The starting design was a 93-residue minibinder that rested its second and third helices against an RNA polymerase sigma subunit from Sphingobium, or possibly one domain of it.

Target sequence: MTEARAREALRRTLAKASERDMHVDVDPAILDRLEDAIRRLSRLQREIMLAVRLDDMDYAQIAERTGLSQRQVEAMMVRALINFQRNLADPDRHA

Starting design: PTAEEKALAAIKETKELAHLVMKEREELGDDDDPYGPDKLLEDMDEMLDGFEAMVKASGGNLMLIAVFGLFTDFTRKFLERELARTRAAMAAQ

Computed backbone of the complex, before any changes:
């Protein structure tokens, strides 16, 4: 999907994770690795992960747009995290 | 404790919670829920081991520690909700 959307989602995740400390040291090589792992998710997994921004407050909106229940969206978010970690751990999965 | 140590402890606690949910779901038996957590639970130890490896390899990088700490927190909240659902289903039997 779009590299710009993946980078924006990562920046928002970093901002949320560092709310106590506004000084986030962002290594571009690490960002590239994280973006690649997100890009290799399925379209639906990537869109859920990007839409949620790792924030539970958006699950009802995602459920409404997709026709899924909130529980189904939660489960898909966790599946997206599982696949993200697999992609990150094995960058050559498609080679 | 350091940010790294806090993240590693959270990962360990989340793995323990995942095992608890799996154990209680075995006691619940087959619930025929295609959106239930069982397939996710099978893969969670691998994911959490991966989070642990990333935090340990971070070299103290606060960005990586924070990202994987947040992912761990999302996983823990999911497991807490599924544990509550499992216990409610057991009580209804």
């Amino acid at each position: 999907m779009t590299e710009a959307r993946a980078r924006e989602a990562l920046r928002r995740t970093l901002a949320k994770a560092s709310e106590r400390d506004m000084h986030v040291d962002v290594d571009p090589a690490i960002l590239d690795r994280l973006e690649d792992a997100i890009r290799r998710l399925s379209r639906l997994q990537r869109e859920i992960m990007l839409a949620v921004r790792l924030d539970d407050m958006d699950y009802a909106q995602i459920a409404e747009r997709t026709g899924l229940s909130q529980r189904q969206v939660e489960a898909m978010m966790v599946r997206a995290l599982i696949n993200f970690q697999r992609n990150l751990a094995d960058p050559d999965r498609h080679a | 404790p350091t940010a790294e140590e806090k993240a590693l402890a959270a990962i360990k606690e989340t793995k323990e919670l995942a095992h608890l949910v799996m154990k209680e779901r075995e006691e619940l038996g087959d619930d025929d829920d295609p959106y239930g957590p069982d397939k996710l639970l099978e893969d969670m130890d691998e994911m959490l081991d991966g989070f642990e490896a990333m935090v340990k390899a971070s070299g103290g990088n606060l960005m990586l520690i924070a990202v994987f700490g947040l992912f761990t927190d999302f996983t823990r909240k999911f497991l807490e909700r599924e544990l509550a659902r499992t216990r409610a289903a057991m009580a209804a039997q």

Every structure and outcome here was predicted by computation, and none was checked experimentally.

The binder's second helix ran along the target from Ala75 to Leu88. Its third helix reached from a nonpolar patch around the target's Leu14 and Val26 to the charged Arg71 and Glu74. Each round of substitutions was made in the working design, the best binder so far, and compared with it.

The first design had threonine in place of Phe74, a third-helix residue that only grazed the target's Leu54, Asp55, Asp56, Tyr59 and Leu81. This variant was predicted to gain affinity. Thr74 hydrogen-bonded to the target's Arg53 and packed against Leu81, suggesting that a small polar group suited this partly charged spot better than a loosely seated ring. The substitution was carried forward.

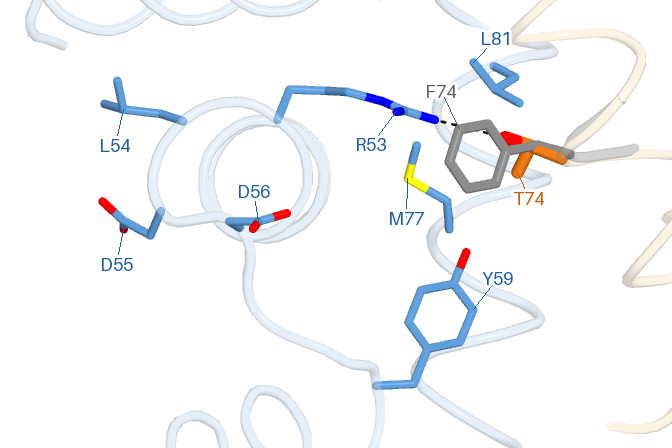
Threonine (orange) in place of Phe74 (gray), with target residues including Arg53, Met77 and Leu81 in blue. In every panel, a dashed line is a polar contact in that particular model; the description keeps to bonds found in a majority of the models.

Next came serine in place of Asp43, which formed salt bridges with the target's Arg79 and Arg86, and tyrosine in place of Phe51, which lay against its Gln85. No effect on affinity was expected, and neither was kept. Ser43 hydrogen-bonded to Arg86 and Tyr51 to the backbone of the target's Leu81, perhaps offsetting the lost salt bridges.

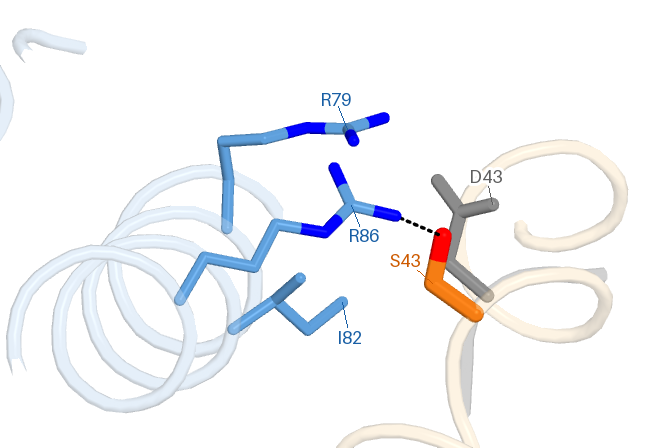
Serine in place of Asp43, beside the target's Arg79, Ile82 and Arg86.

Tryptophan in place of Leu40, which covered the target's Ala75, Val78 and Arg79, was paired with glutamine in place of Glu82, a salt-bridge partner of its Arg71. With these substitutions, the working design was matched in predicted binding, and it stayed. Trp40 also reached the target's Ile82, while the binder's Gln82 and Asp33 were left unpaired with Arg71. Added packing may have balanced the lost attraction.

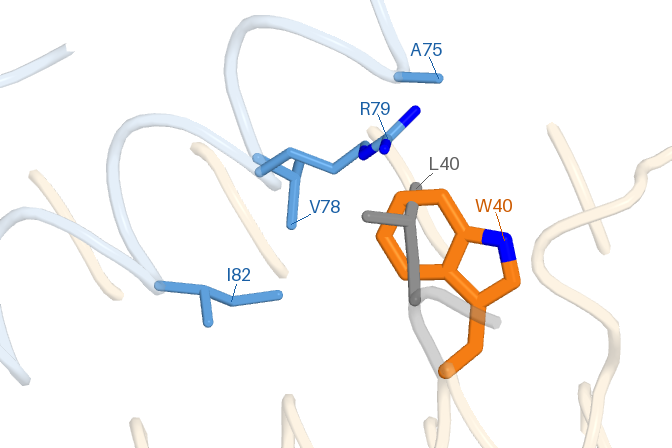
Tryptophan in place of Leu40, with the target's Ala75, Val78, Arg79 and Ile82.

Another design put isoleucine in place of Pro37, which brushed the target's Arg71, and serine in place of Leu70, which lightly touched its Thr13 and Arg53. The variant gained predicted affinity and became the working design. Ser70 hydrogen-bonded to Arg53, and although Ile37 stayed peripheral, the binder's Tyr35 now leaned on Arg71. Another hydroxyl for Arg53 or the removal of a proline from the second helix could have helped, but neither was tested alone.

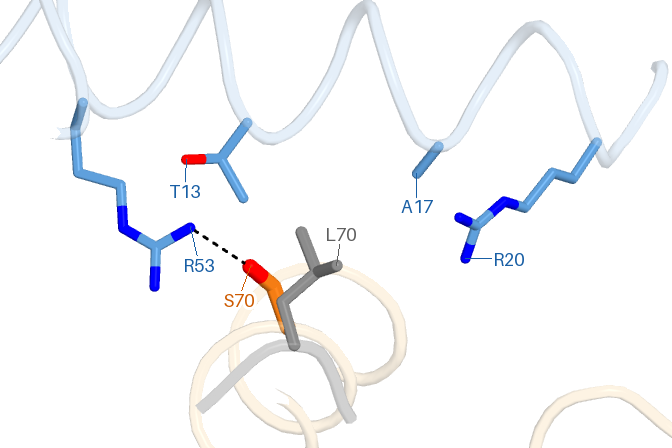
Serine in place of Leu70, near the target's Thr13, Ala17, Arg20 and Arg53.

Phenylalanine in place of Leu40, over the target's Ala75, Val78 and Arg79, came with tyrosine in place of Arg81, which formed a salt bridge with its Glu74. The computed effect on affinity was detrimental, and the pair was dropped. Phe40 added contact with the target's Ile82, while Tyr81 left Glu74 for Arg71 and the binder's Tyr35 lost its packing. Since position 40 had accommodated tryptophan, the broken salt bridge seemed the likelier cause.

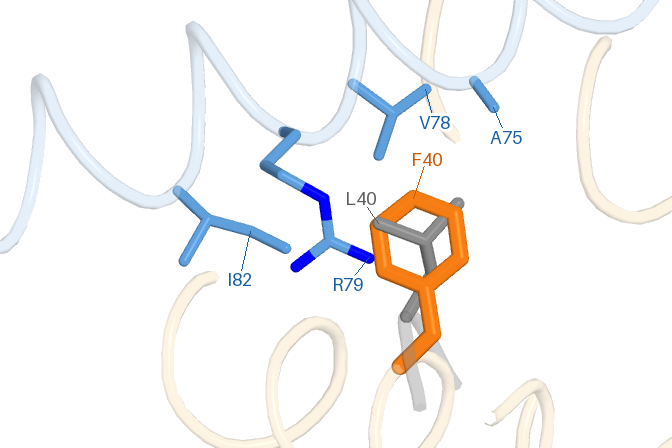
Phenylalanine in place of Leu40, with the target's Ala75, Val78, Arg79 and Ile82.

Methionine was then tried in place of Phe71, whose ring touched the target's Arg53, Leu81 and Phe84. With this change, the working design was equalled in modelled binding and remained in place. Met71 kept Leu81 and Phe84 but not Arg53, so an aromatic ring appeared unnecessary here.

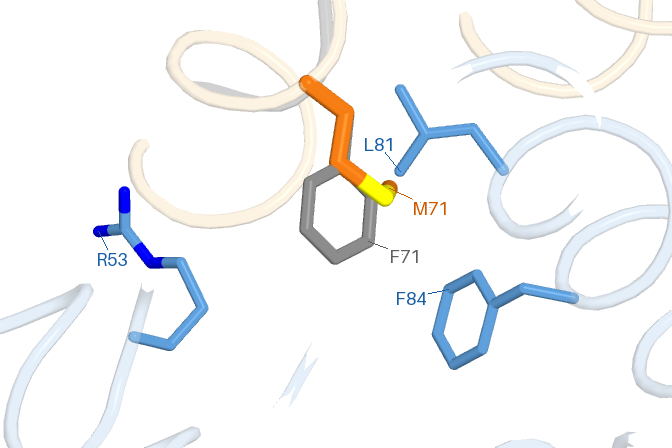
Methionine in place of Phe71, among the target's Arg53, Leu81 and Phe84.

At the start of the third helix, proline went in place of Leu62, which touched the target's Val24, and phenylalanine in place of Met63, which sat against its Leu14, Val26 and Leu31. The variant was expected to keep the same affinity and was not adopted. Phe63 extended to the target's Leu10, Val24 and Leu34, whereas Pro62 made only glancing contact, so a gain and a loss may have cancelled.

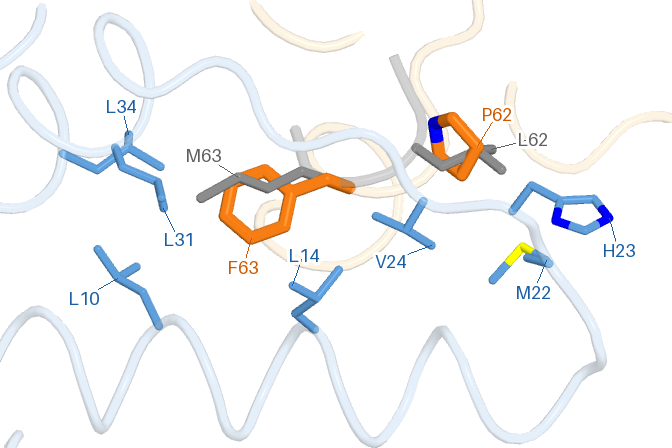
Phenylalanine in place of Met63 and proline in place of Leu62, with target residues including Leu10, Leu14, Val24 and Leu34.

The following design had methionine in place of Phe51, the neighbour of the target's Gln85. No effect on affinity was predicted, and Phe51 stayed. Met51 lay against the same glutamine, which apparently accepted a flexible chain as readily as a ring.

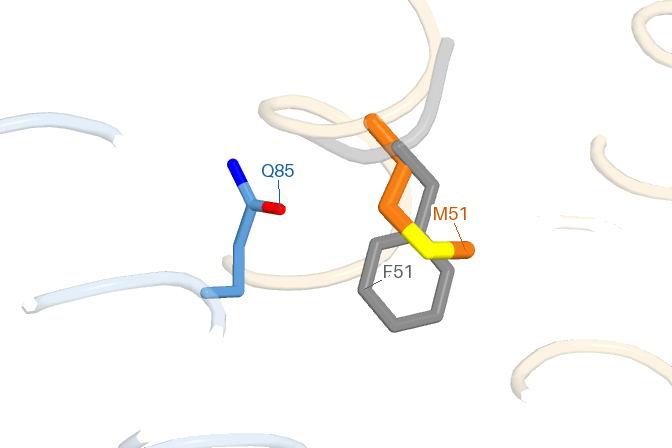
Methionine in place of Phe51, beside the target's Gln85.

Glutamate in place of Lys39, which skimmed the target's Arg79, was combined with valine in place of Phe71, still against its Arg53, Leu81 and Phe84. With both made, the working design was outperformed in predicted binding, and both were carried forward. Val71 retained only Leu81, Glu39 remained at the fringe of Arg79, and the binder's Met63 added the target's Asp27 and Ile30, though some packing was lost elsewhere. Reversing a positive charge near arginine may have helped, or the smaller valine may have let the helix settle; their shares could not be separated.

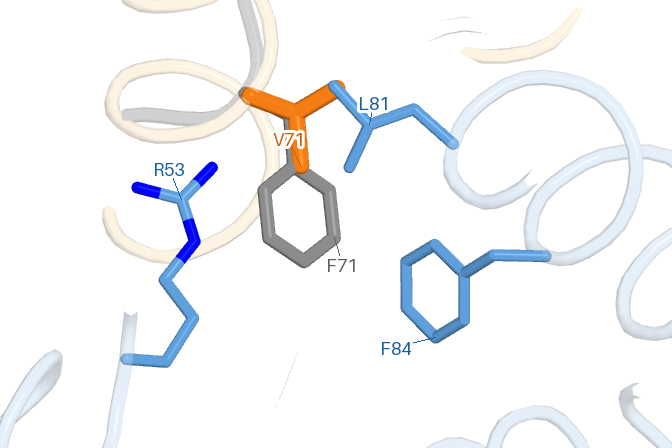
Valine in place of Phe71, with the target's Arg53, Leu81 and Phe84.

Alanine in place of Ile37, which grazed the target's Arg71 and Ala75, accompanied tyrosine in place of Arg81, the partner of its Glu74. This variant was predicted to lose affinity and was set aside. Neither new side chain held a steady contact with the target. Both designs containing Tyr81 had fallen behind, which pointed to the salt bridge without isolating it.

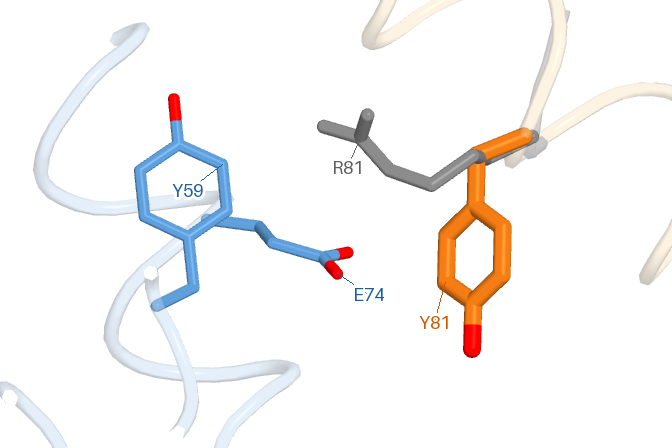
Tyrosine in place of Arg81, near the target's Tyr59 and Glu74.

Aspartate went in place of Met63, which by now touched the target's Leu14, Val24, Val26, Asp27, Ile30 and Leu31. The modelled effect on affinity was detrimental, so methionine stayed. Asp63 reached only Leu14 and Val26. A short, charged side chain probably filled this greasy patch poorly and paid a price for shedding its water.

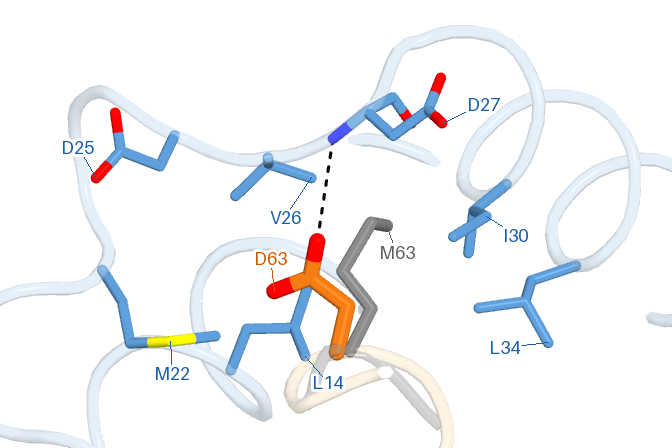
Aspartate in place of Met63, with target residues including Leu14, Val26, Asp27 and Ile30.

In the second helix, glutamine in place of Met47, which packed against the target's Leu81, Ile82 and Gln85, was joined by serine in place of Gly50, which scarcely met Gln85. Against this pair, the working design remained the better predicted binder. Gln47 made backbone-involving hydrogen bonds with Ile82 and Gln85 but left Leu81, Ser50 added little, and the binder's Glu46 lost its salt bridge to the target's Arg86. The new bonds seemingly did not repay those losses.

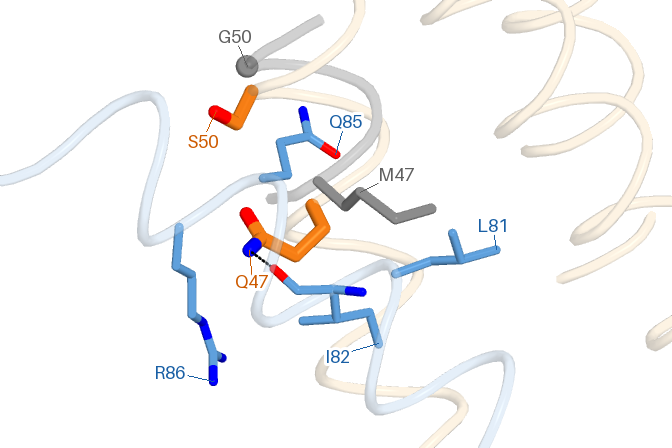
Glutamine in place of Met47 and serine in place of Gly50, with the target's Leu81, Ile82, Gln85 and Arg86.

Aspartate was next put in place of Glu39, at the edge of the target's Arg79. The variant was predicted to keep the working design's affinity, and Glu39 was retained. Asp39 touched Arg79 just as lightly, suggesting that length mattered little while the charge was unchanged.

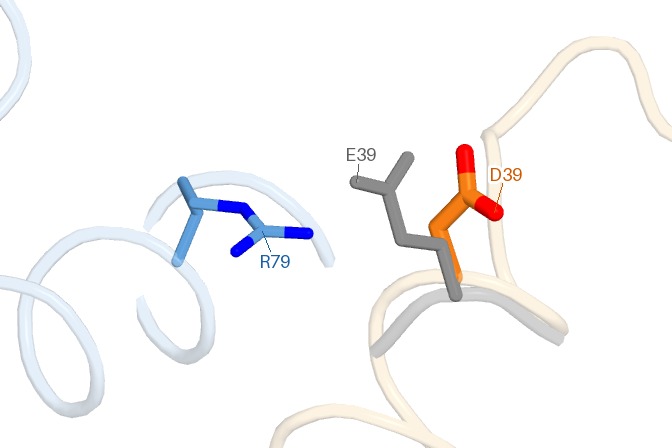
Aspartate in place of Glu39, near the target's Arg79.

Methionine in place of Leu62, which rested on the target's Met22 and Val24, came with arginine in place of Glu82, which paired with its Arg71. The expected effect on affinity was detrimental, and both were discarded. Met62 preserved the leucine's contacts, but Arg82 found no stable partner. Because glutamine had been tolerated at position 82, adding positive charge near Arg71 was a likelier cause than losing the salt bridge alone.

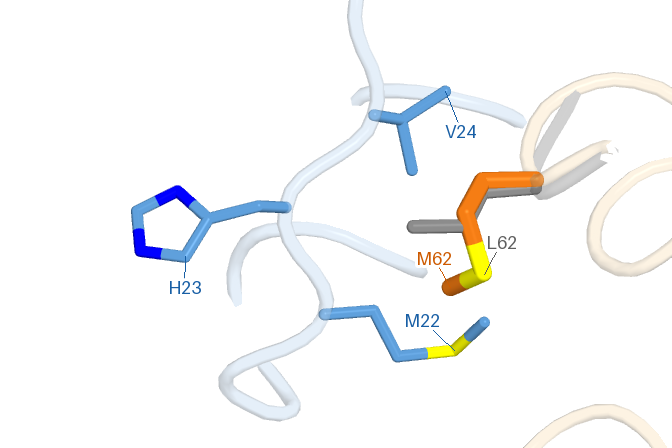
Methionine in place of Leu62, with the target's Met22, His23 and Val24.

Isoleucine went in place of both Glu46, the salt-bridge partner of the target's Arg86, and Leu62, on its Met22 and Val24. Here the working design was predicted to be the better binder, and it stayed. Ile62 held the same partners, while Ile46 lost touch with the target. The missing salt bridge was a plausible cause, although the branched Ile62 may also have disturbed the binder's Met63, which slipped off Val24.

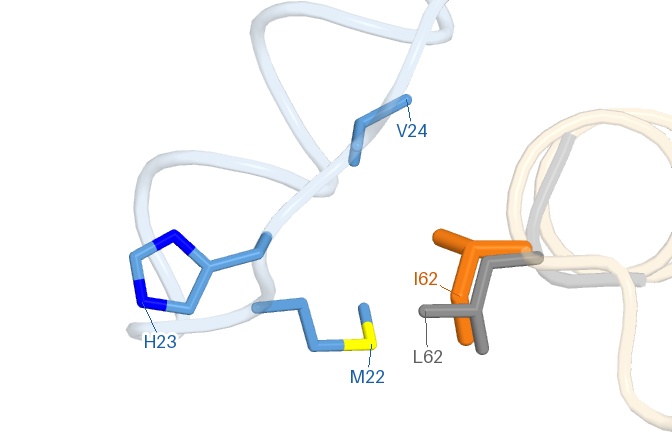
Isoleucine in place of Leu62, with the target's Met22, His23 and Val24.

Asparagine in place of Gly50 and methionine in place of Phe51 both faced the target's Gln85, which the glycine had brushed and the ring had pressed against. The variant was computed to keep the same affinity and was not taken up. Asn50 now packed against Gln85 while Met51 drew back, apparently an even trade.

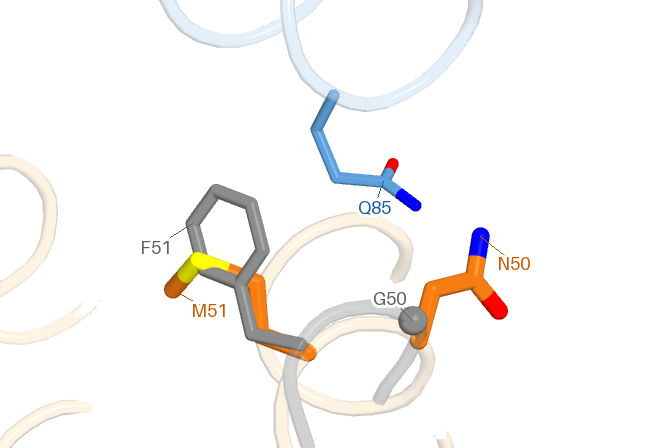
Asparagine in place of Gly50 and methionine in place of Phe51, beside the target's Gln85.

The best design overall carried isoleucine in place of Pro37, glutamate in place of Lys39, serine in place of Leu70, valine in place of Phe71 and threonine in place of Phe74. It was predicted to bind far better than the starting design, and its interface was modelled with confidence.

Final design: PTAEEKALAAIKETKELAHLVMKEREELGDDDDPYGIDELLEDMDEMLDGFEAMVKASGGNLMLIAVFGSVTDTTRKFLERELARTRAAMAAQ

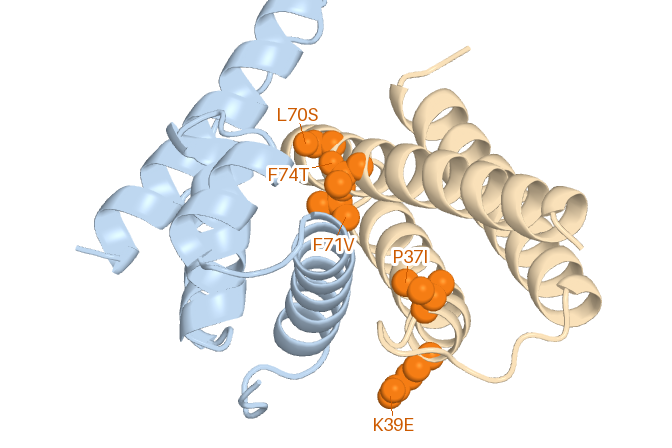
The whole final complex, with the target pale blue, the binder pale orange and the side chains that differ from the start as orange spheres.

For this target, the predictions favored nonpolar anchors with well-placed polar partners. Binder position 63 called for a large hydrophobic side chain on the target's Leu14, Val26 and Leu31, while the binder's Leu40, Met47 and Phe78 covered the target helix around Val78, Leu81 and Ile82. Small hydroxyl side chains were favored facing the target's Arg53, most clearly threonine at position 74, with serine at 70 supported only as part of a pair. Valine at 71 and an acid at 39 were likewise favored together, whereas position 51 accepted phenylalanine, tyrosine or methionine.

Around the edges, the predictions favored keeping the binder's Arg81 opposite the target's Glu74, its Glu46 opposite the target's Arg86, and glutamate or glutamine at position 82. They argued most directly against aspartate at binder position 63 and, on the evidence of paired substitutions, against glutamine at 47, isoleucine at 46, tyrosine at 81 and arginine at 82.